# Designing a minibinder against a Spirochaetales transcriptional repressor

The surface in question is a polar, arginine-rich helical face of a transcriptional repressor from Spirochaetales, bordered by loops and strands. A 68-residue minibinder was modelled against it. Every structure and outcome below was computed by a model; nothing was measured at the bench.

Target sequence: MEGKERTRKRSRQREEILAVLRSTKEHPTAAMLHSAARKRIPRLSLGTVYRNLDVLEEMGLVLHIRNGNAQDRFDGDVSPHYHFVCDVCGAVLDMALPYRPELDEAATREGFRVLGHRLDFHGTCPACSKP

Starting binder sequence: MKKKKFTKKEKDYIFNRVFRFAIRMSKKSGIDGDDLFDELAKIIKKMFGDPEAINKLLKAMDEYEKNQ

Predicted structure:
Amino acid sequence: MEGKERTRKRSRQREEILAVLRSTKEHPTAAMLHSAARKRIPRLSLGTVYRNLDVLEEMGLVLHIRNGNAQDRFDGDVSPHYHFVCDVCGAVLDMALPYRPELDEAATREGFRVLGHRLDFHGTCPACSKP
Amino acid sequence: MKKKKFTKKEKDYIFNRVFRFAIRMSKKSGIDGDDLFDELAKIIKKMFGDPEAINKLLKAMDEYEKNQ
């Protein structure tokens, strides 16, 4: 009973976190996800959110966008696309730049077994570039 | 005179650092537990009243990972 109930509880928590991620075009932090997910799971702890995000990333269902000077962000859209990370405010934005599969093809021609690529741009977002 | 108060953004950053470290330690040791993460959260919340303790914790975590 204990083992099965804990597995079901973890699965339900994980599903709710993923649903929150997929319901937004923002790239939330774990704290934002925690606040949103508590609306349906009032006793959900922040630590449990972090643990489930790690599992979701390992399953390939969530992208973990690391930001060395700010909080990490998470993206529920794992389709091929690119991000811009603002070094000033920590915002993570989807790029309109189309995905470039030719980069994988170029690497393959060099003899590598290519499984994909990631590309994040860094700099100053439009809001932070204003005088 | 007053001790520095962590902003919400700073607290979230500290939680991020600590929980990611805890996840790596859990995977390395094979020990998994919801109680561990809940207790860790309680400890960190208490430590926000002591910025020096927070800084020592962050430094200790970084040093531990360098020695792996």

In the modelled complexes, the target's helices contribute R6, R10, Q13, L46, G47, T48, Y50, R51, N52, D54 and E58. Around them lie S45, A70, Q71 and D72 from loops, and H64 and F74 from strands. The surface therefore offers positive charge, hydrogen-bonding groups and a few greasy or aromatic patches. The starting binder could not be placed on it with any confidence, so its own contacts are unknown. Each variant was compared with the parent, meaning the best design so far.

## 1. F19W

The first mutation was F19W, in helix 1 of the binder. Our model estimated that F19W diminished binding, and the starting design remained the parent. Neither the phenylalanine nor the tryptophan came with a trustworthy placement on the target. The contacts therefore cannot explain the drop, and the result says little about aromatic size at this position.

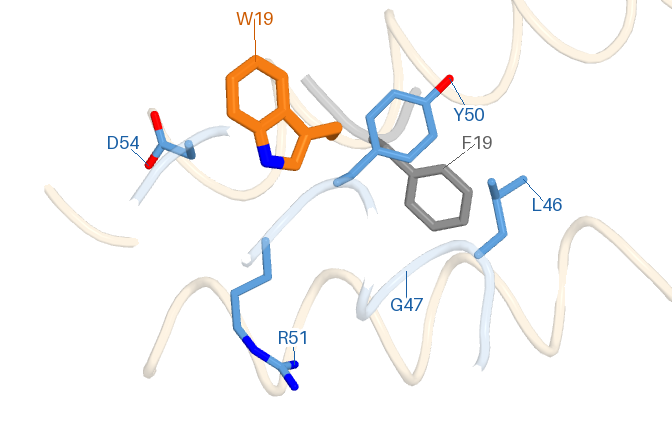
F19W in close-up, with the old side chain in gray, the new one in orange and target residues L46, G47, Y50, R51 and D54 in blue. Only one of the repeated predictions is pictured each time, with dashes for its possible hydrogen bonds; the discussion ignores those that don't recur across predictions.

## 2. F15E

This variant carried F15E, also in helix 1. Once F15E was introduced, the binder became a far tighter one by prediction, and it took over as the parent. F15 had no reliable contacts to compare. In the new model, E15 lay against the target's L46. That contact alone does not explain so large a gain, since leucine offers a glutamate no charge to pair with. One possible reason is that a negative side chain suits a target surface rich in arginine.

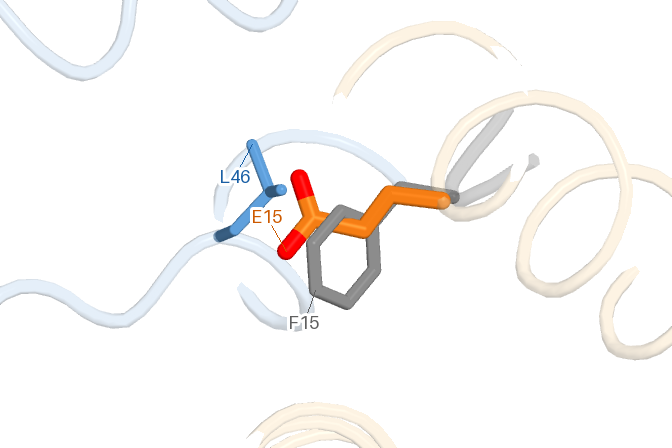
F15E in close-up, with target residue L46.

## 3. D34S

D34S changed a residue in the binder's helix 2. The mutation may have rendered the binder, relative to the parent, less potent at binding the target in the model's estimate, so the parent stayed. D34 had formed salt bridges with the target's R10 and R51. S34 kept a hydrogen bond to R10 but only touched R51. The likely reason is that serine, shorter and uncharged, was a poorer partner for two arginines.

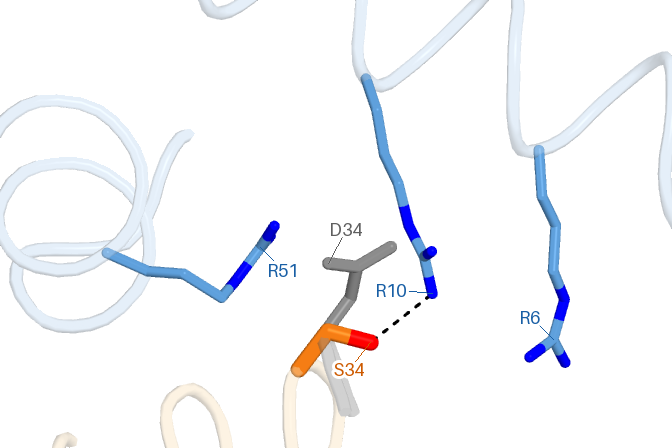
D34S in close-up, with target residues R6, R10 and R51.

## 4. R20A

Next came R20A, in helix 1. R20A, standing against the parent: predicted to underperform it by a wide margin, and not carried forward. R20 had hydrogen-bonded to the target's H64 and rested against it, although the target's R66, of like charge, was close by. With A20 the model no longer gave a reliable placement. Alanine has no polar group in its side chain and little reach, so the loss of the H64 contact probably outweighed any relief from the nearby arginine.

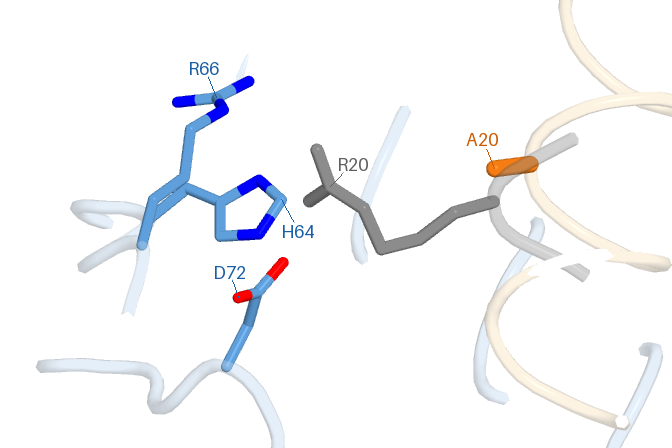
R20A in close-up, with target residues H64, R66 and D72.

## 5. F19W on the E15 parent

F19W was tried again, now in a binder that carried E15. The F19W variant of the binder gained predicted affinity and became the new parent. F19 had touched the target's L46, G47 and Y50, and W19 touched the same three. Elsewhere, the binder's D34 gained contact with T48 and a hydrogen bond to N52. Tryptophan's larger aromatic surface may have filled this patch better, though the shift at D34 could also have contributed.

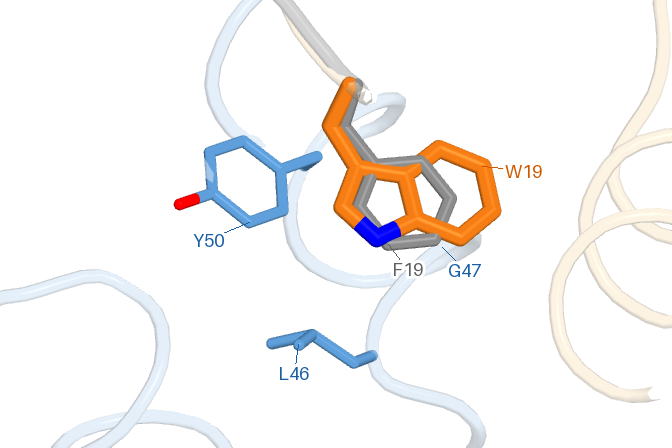
F19W in close-up, with target residues L46, G47 and Y50.

## 6. F37Q

F37Q altered helix 2 of the binder. Our model estimated that F37Q strongly diminished binding, so the W19 design remained the parent. F37 had covered the target's G47 and R51, while Q37 left no dependable placement to read. The probable cause is the exchange of a large, nonpolar aromatic ring for a polar side chain.

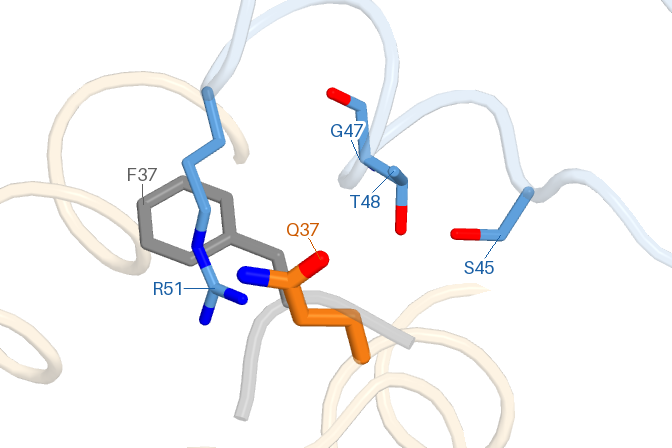
F37Q in close-up, with target residues S45, G47, T48 and R51.

## 7. F37D

The same position was then given a negative charge with F37D. Once F37D was introduced, the binder became a far weaker one by prediction, and the parent was unchanged. Again the contacts of F37 with G47 and R51 gave way to an uncertain placement. Although R51 is positively charged, aspartate did not make up for the lost ring, which suggests that nonpolar bulk matters more here than charge pairing.

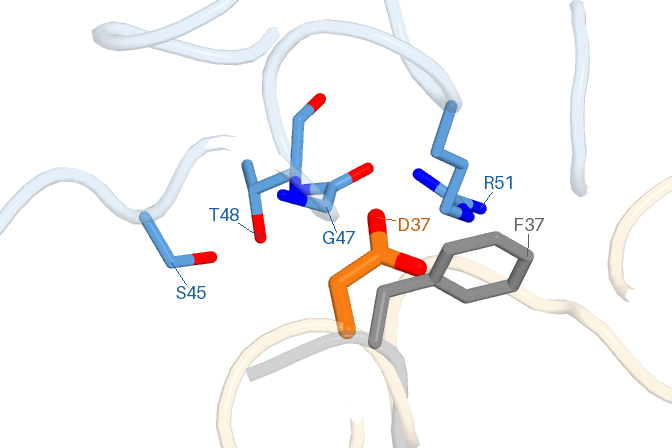
F37D in close-up, the variant laid onto the earlier design's pose, with target residues S45, G47, T48 and R51.

## 8. G33Y

G33Y placed a tyrosine in the loop before helix 2. Relative to the parent, the mutation may have rendered the binder much less potent at binding the target, according to the model, and it was dropped. G33 had made only slight contact with the target's R51, and the variant had no confident placement. A bulky side chain where there had been none was perhaps too much for this tight spot, but the contacts cannot confirm it.

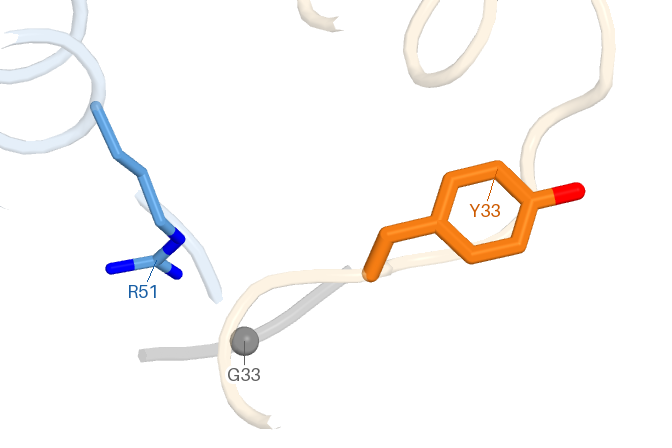
G33Y in close-up, the variant laid onto the earlier design's pose, with target residue R51.

## 9. D34N

Position 34 came up again with D34N. D34N, standing against the parent: predicted to match it, so the parent was kept. D34 had touched T48, hydrogen-bonded to it through its own backbone, formed a salt bridge with R51 and hydrogen-bonded to N52. N34 still touched T48 and held hydrogen bonds to R51 and N52. Asparagine is close to aspartate in size and still polar, which probably made up for the lost charge.

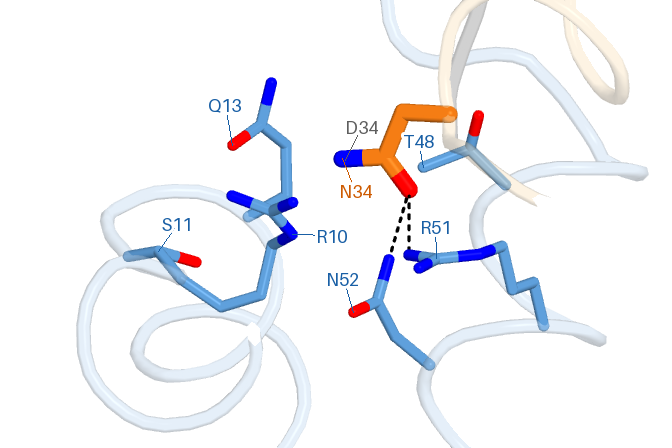
D34N in close-up, with target residues R10, S11, Q13, T48, R51 and N52.

## 10. D38Y

D38Y fell one helical turn further along helix 2. The D38Y variant of the binder lost a great deal of predicted affinity, and the parent stood. D38 had hydrogen-bonded to the target's S45 and T48; Y38 kept only a faint contact with S45. The binder's D34 also lost its contact with T48 and its hydrogen bond to N52. A large aromatic ring was likely a poor replacement for a small, charged side chain beside these two hydroxyl-bearing residues.

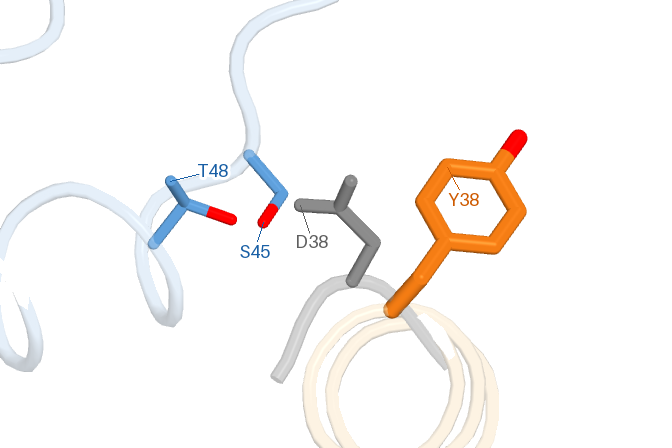
D38Y in close-up, with target residues S45 and T48.

## 11. E15M

E15M returned to helix 1. Our model estimated that E15M sharply diminished binding, and E15 was retained. The glutamate had lain against the target's L46, whereas the methionine variant could not be placed reliably. A nonpolar side chain might have been expected to suit a leucine, so this contact does not explain the loss. The missing negative charge is a possible reason.

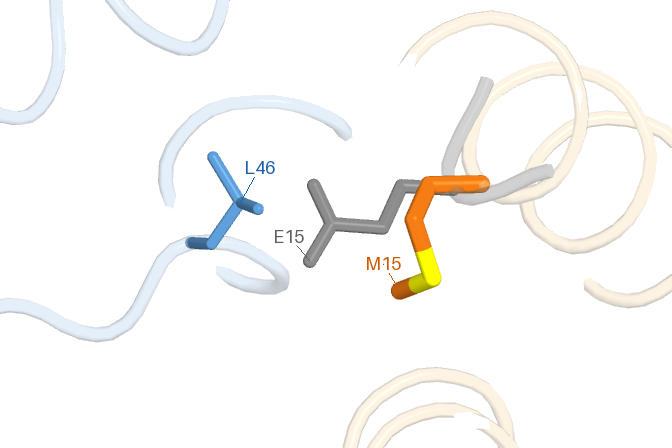
E15M in close-up, with target residue L46.

## 12. D38N

D38N removed the charge at position 38 while nearly preserving the size. Once D38N was introduced, the binder became a far weaker one by prediction, and the parent was kept. N38 retained the hydrogen bonds to S45 and T48. The one listed loss was elsewhere, in the hydrogen bond from the binder's R20 to the target's H64. The local contacts do not account for the fall; the lost negative charge may have mattered.

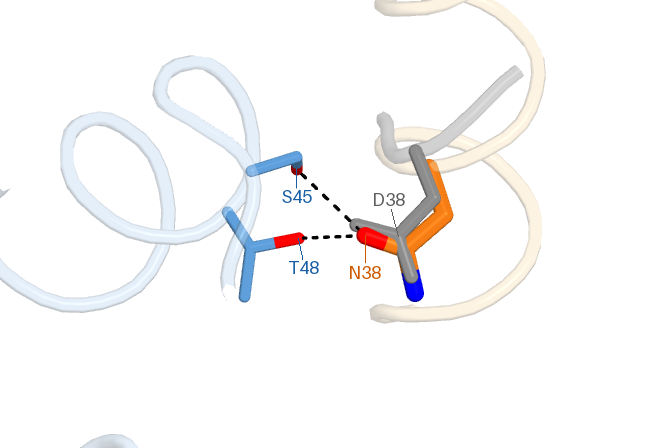
D38N in close-up, with target residues S45 and T48.

## 13. D38A

D38A took away both the charge and the polar group. Relative to the parent, it may have rendered the binder far less potent at binding the target, in the model's view, and it was not adopted. A38 made only marginal contact with S45 and T48 in place of the hydrogen bonds, and R20 again lost its hydrogen bond to H64. Alanine's side chain cannot hydrogen-bond, which probably explains part of the drop.

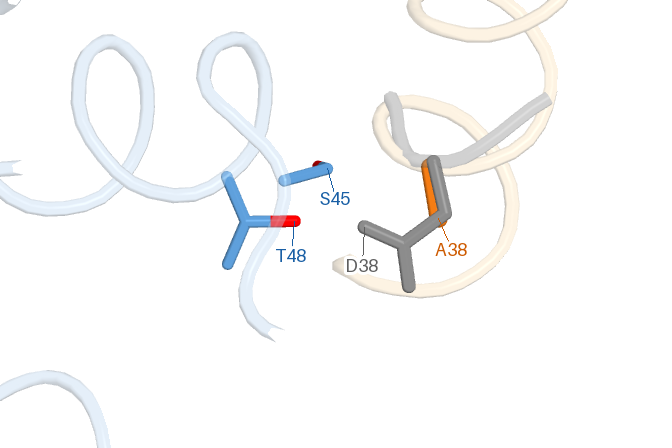
D38A in close-up, with target residues S45 and T48.

## 14. N16Q

N16Q lengthened a polar side chain in helix 1. N16Q, standing against the parent: predicted to outperform it, and so carried forward. N16 had hydrogen-bonded to the target's Y50. Q16 instead lay against Y50, Q71 and D72, and its side chain hydrogen-bonded to the backbone of D72. Glutamine's extra length probably let it reach more of the target while staying polar.

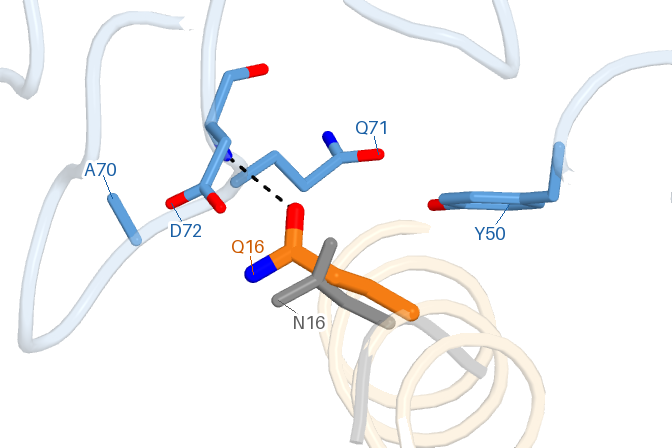
N16Q in close-up, with target residues Y50, A70, Q71 and D72.

## 15. E15K

E15K reversed the charge at position 15. The E15K variant of the binder lost much of its predicted affinity, leaving the Q16 design as the parent. E15's contact with L46 was replaced by an unreliable placement. A positive side chain facing an arginine-rich surface may have been unfavorable, though no direct clash of charges was seen.

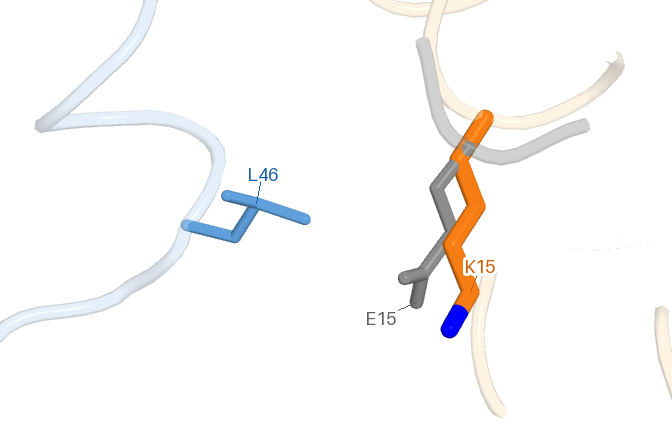
E15K in close-up, with target residue L46.

## 16. Y13L

Y13L changed a residue near the start of helix 1. Our model estimated that Y13L boosted binding, and the variant became the parent. Y13 had touched the target's A70, and its side chain had hydrogen-bonded to the backbone of G68. L13 gave up that bond but lay against both A70 and Q71. The compact, nonpolar leucine may simply have suited this loop better.

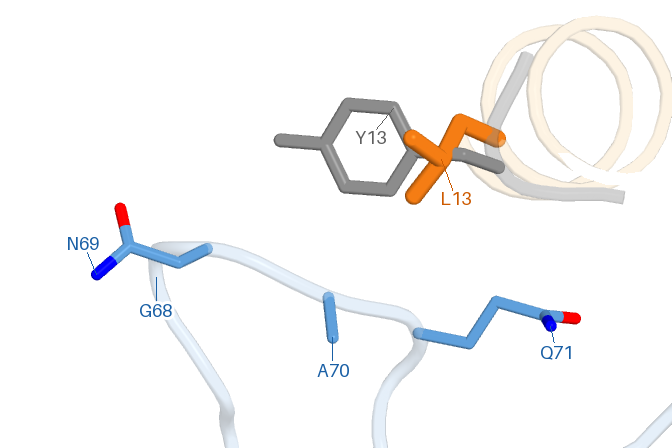
Y13L in close-up, with target residues G68, N69, A70 and Q71.

## The final design

The best design overall was this last variant, carrying F15E, F19W, N16Q and Y13L. It was predicted to bind far better than the starting design, with a confidently modelled interface.

Final binder sequence: MKKKKFTKKEKDLIEQRVWRFAIRMSKKSGIDGDDLFDELAKIIKKMFGDPEAINKLLKAMDEYEKNQ

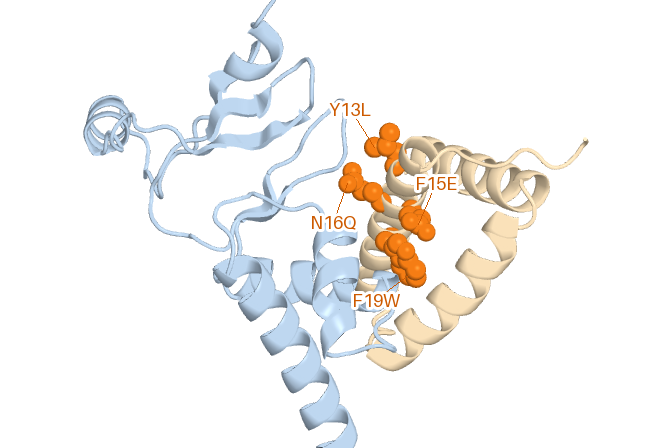
The whole final complex, with the target in pale blue, the binder in pale orange and the side chains that differ from the start as orange spheres.

## What this target wants from a binder

The predictions favor two binder helices with distinct roles. On helix 1, position 19 favors a broad aromatic against L46, G47 and Y50, with tryptophan ahead of phenylalanine once E15 is present. Position 15 favors glutamate: phenylalanine, methionine and lysine all fared far worse, for reasons the L46 contact does not reveal. Position 16 favors a polar side chain long enough to reach D72, and position 13 favors leucine over tyrosine beside A70 and Q71. Arginine at position 20 is worth keeping against H64.

On helix 2, position 37 favors phenylalanine over G47 and R51, and polar or charged replacements are best avoided. Position 38 favors aspartate specifically, since even asparagine, with the same hydrogen bonds, fell far behind. Position 34 is more forgiving: asparagine matched aspartate, while serine, tried in an earlier parent, was worse. Size and polarity thus seem to count for more there than charge. The glycine at position 33 should not be swapped for a tyrosine.

Some contacts in the final model were never tested by mutation. K27 forms salt bridges with the target's D54 and E58, D32 forms one with R51, and I23 rests against Y50 and D54. They look sensible to preserve, but how much they contribute remains open.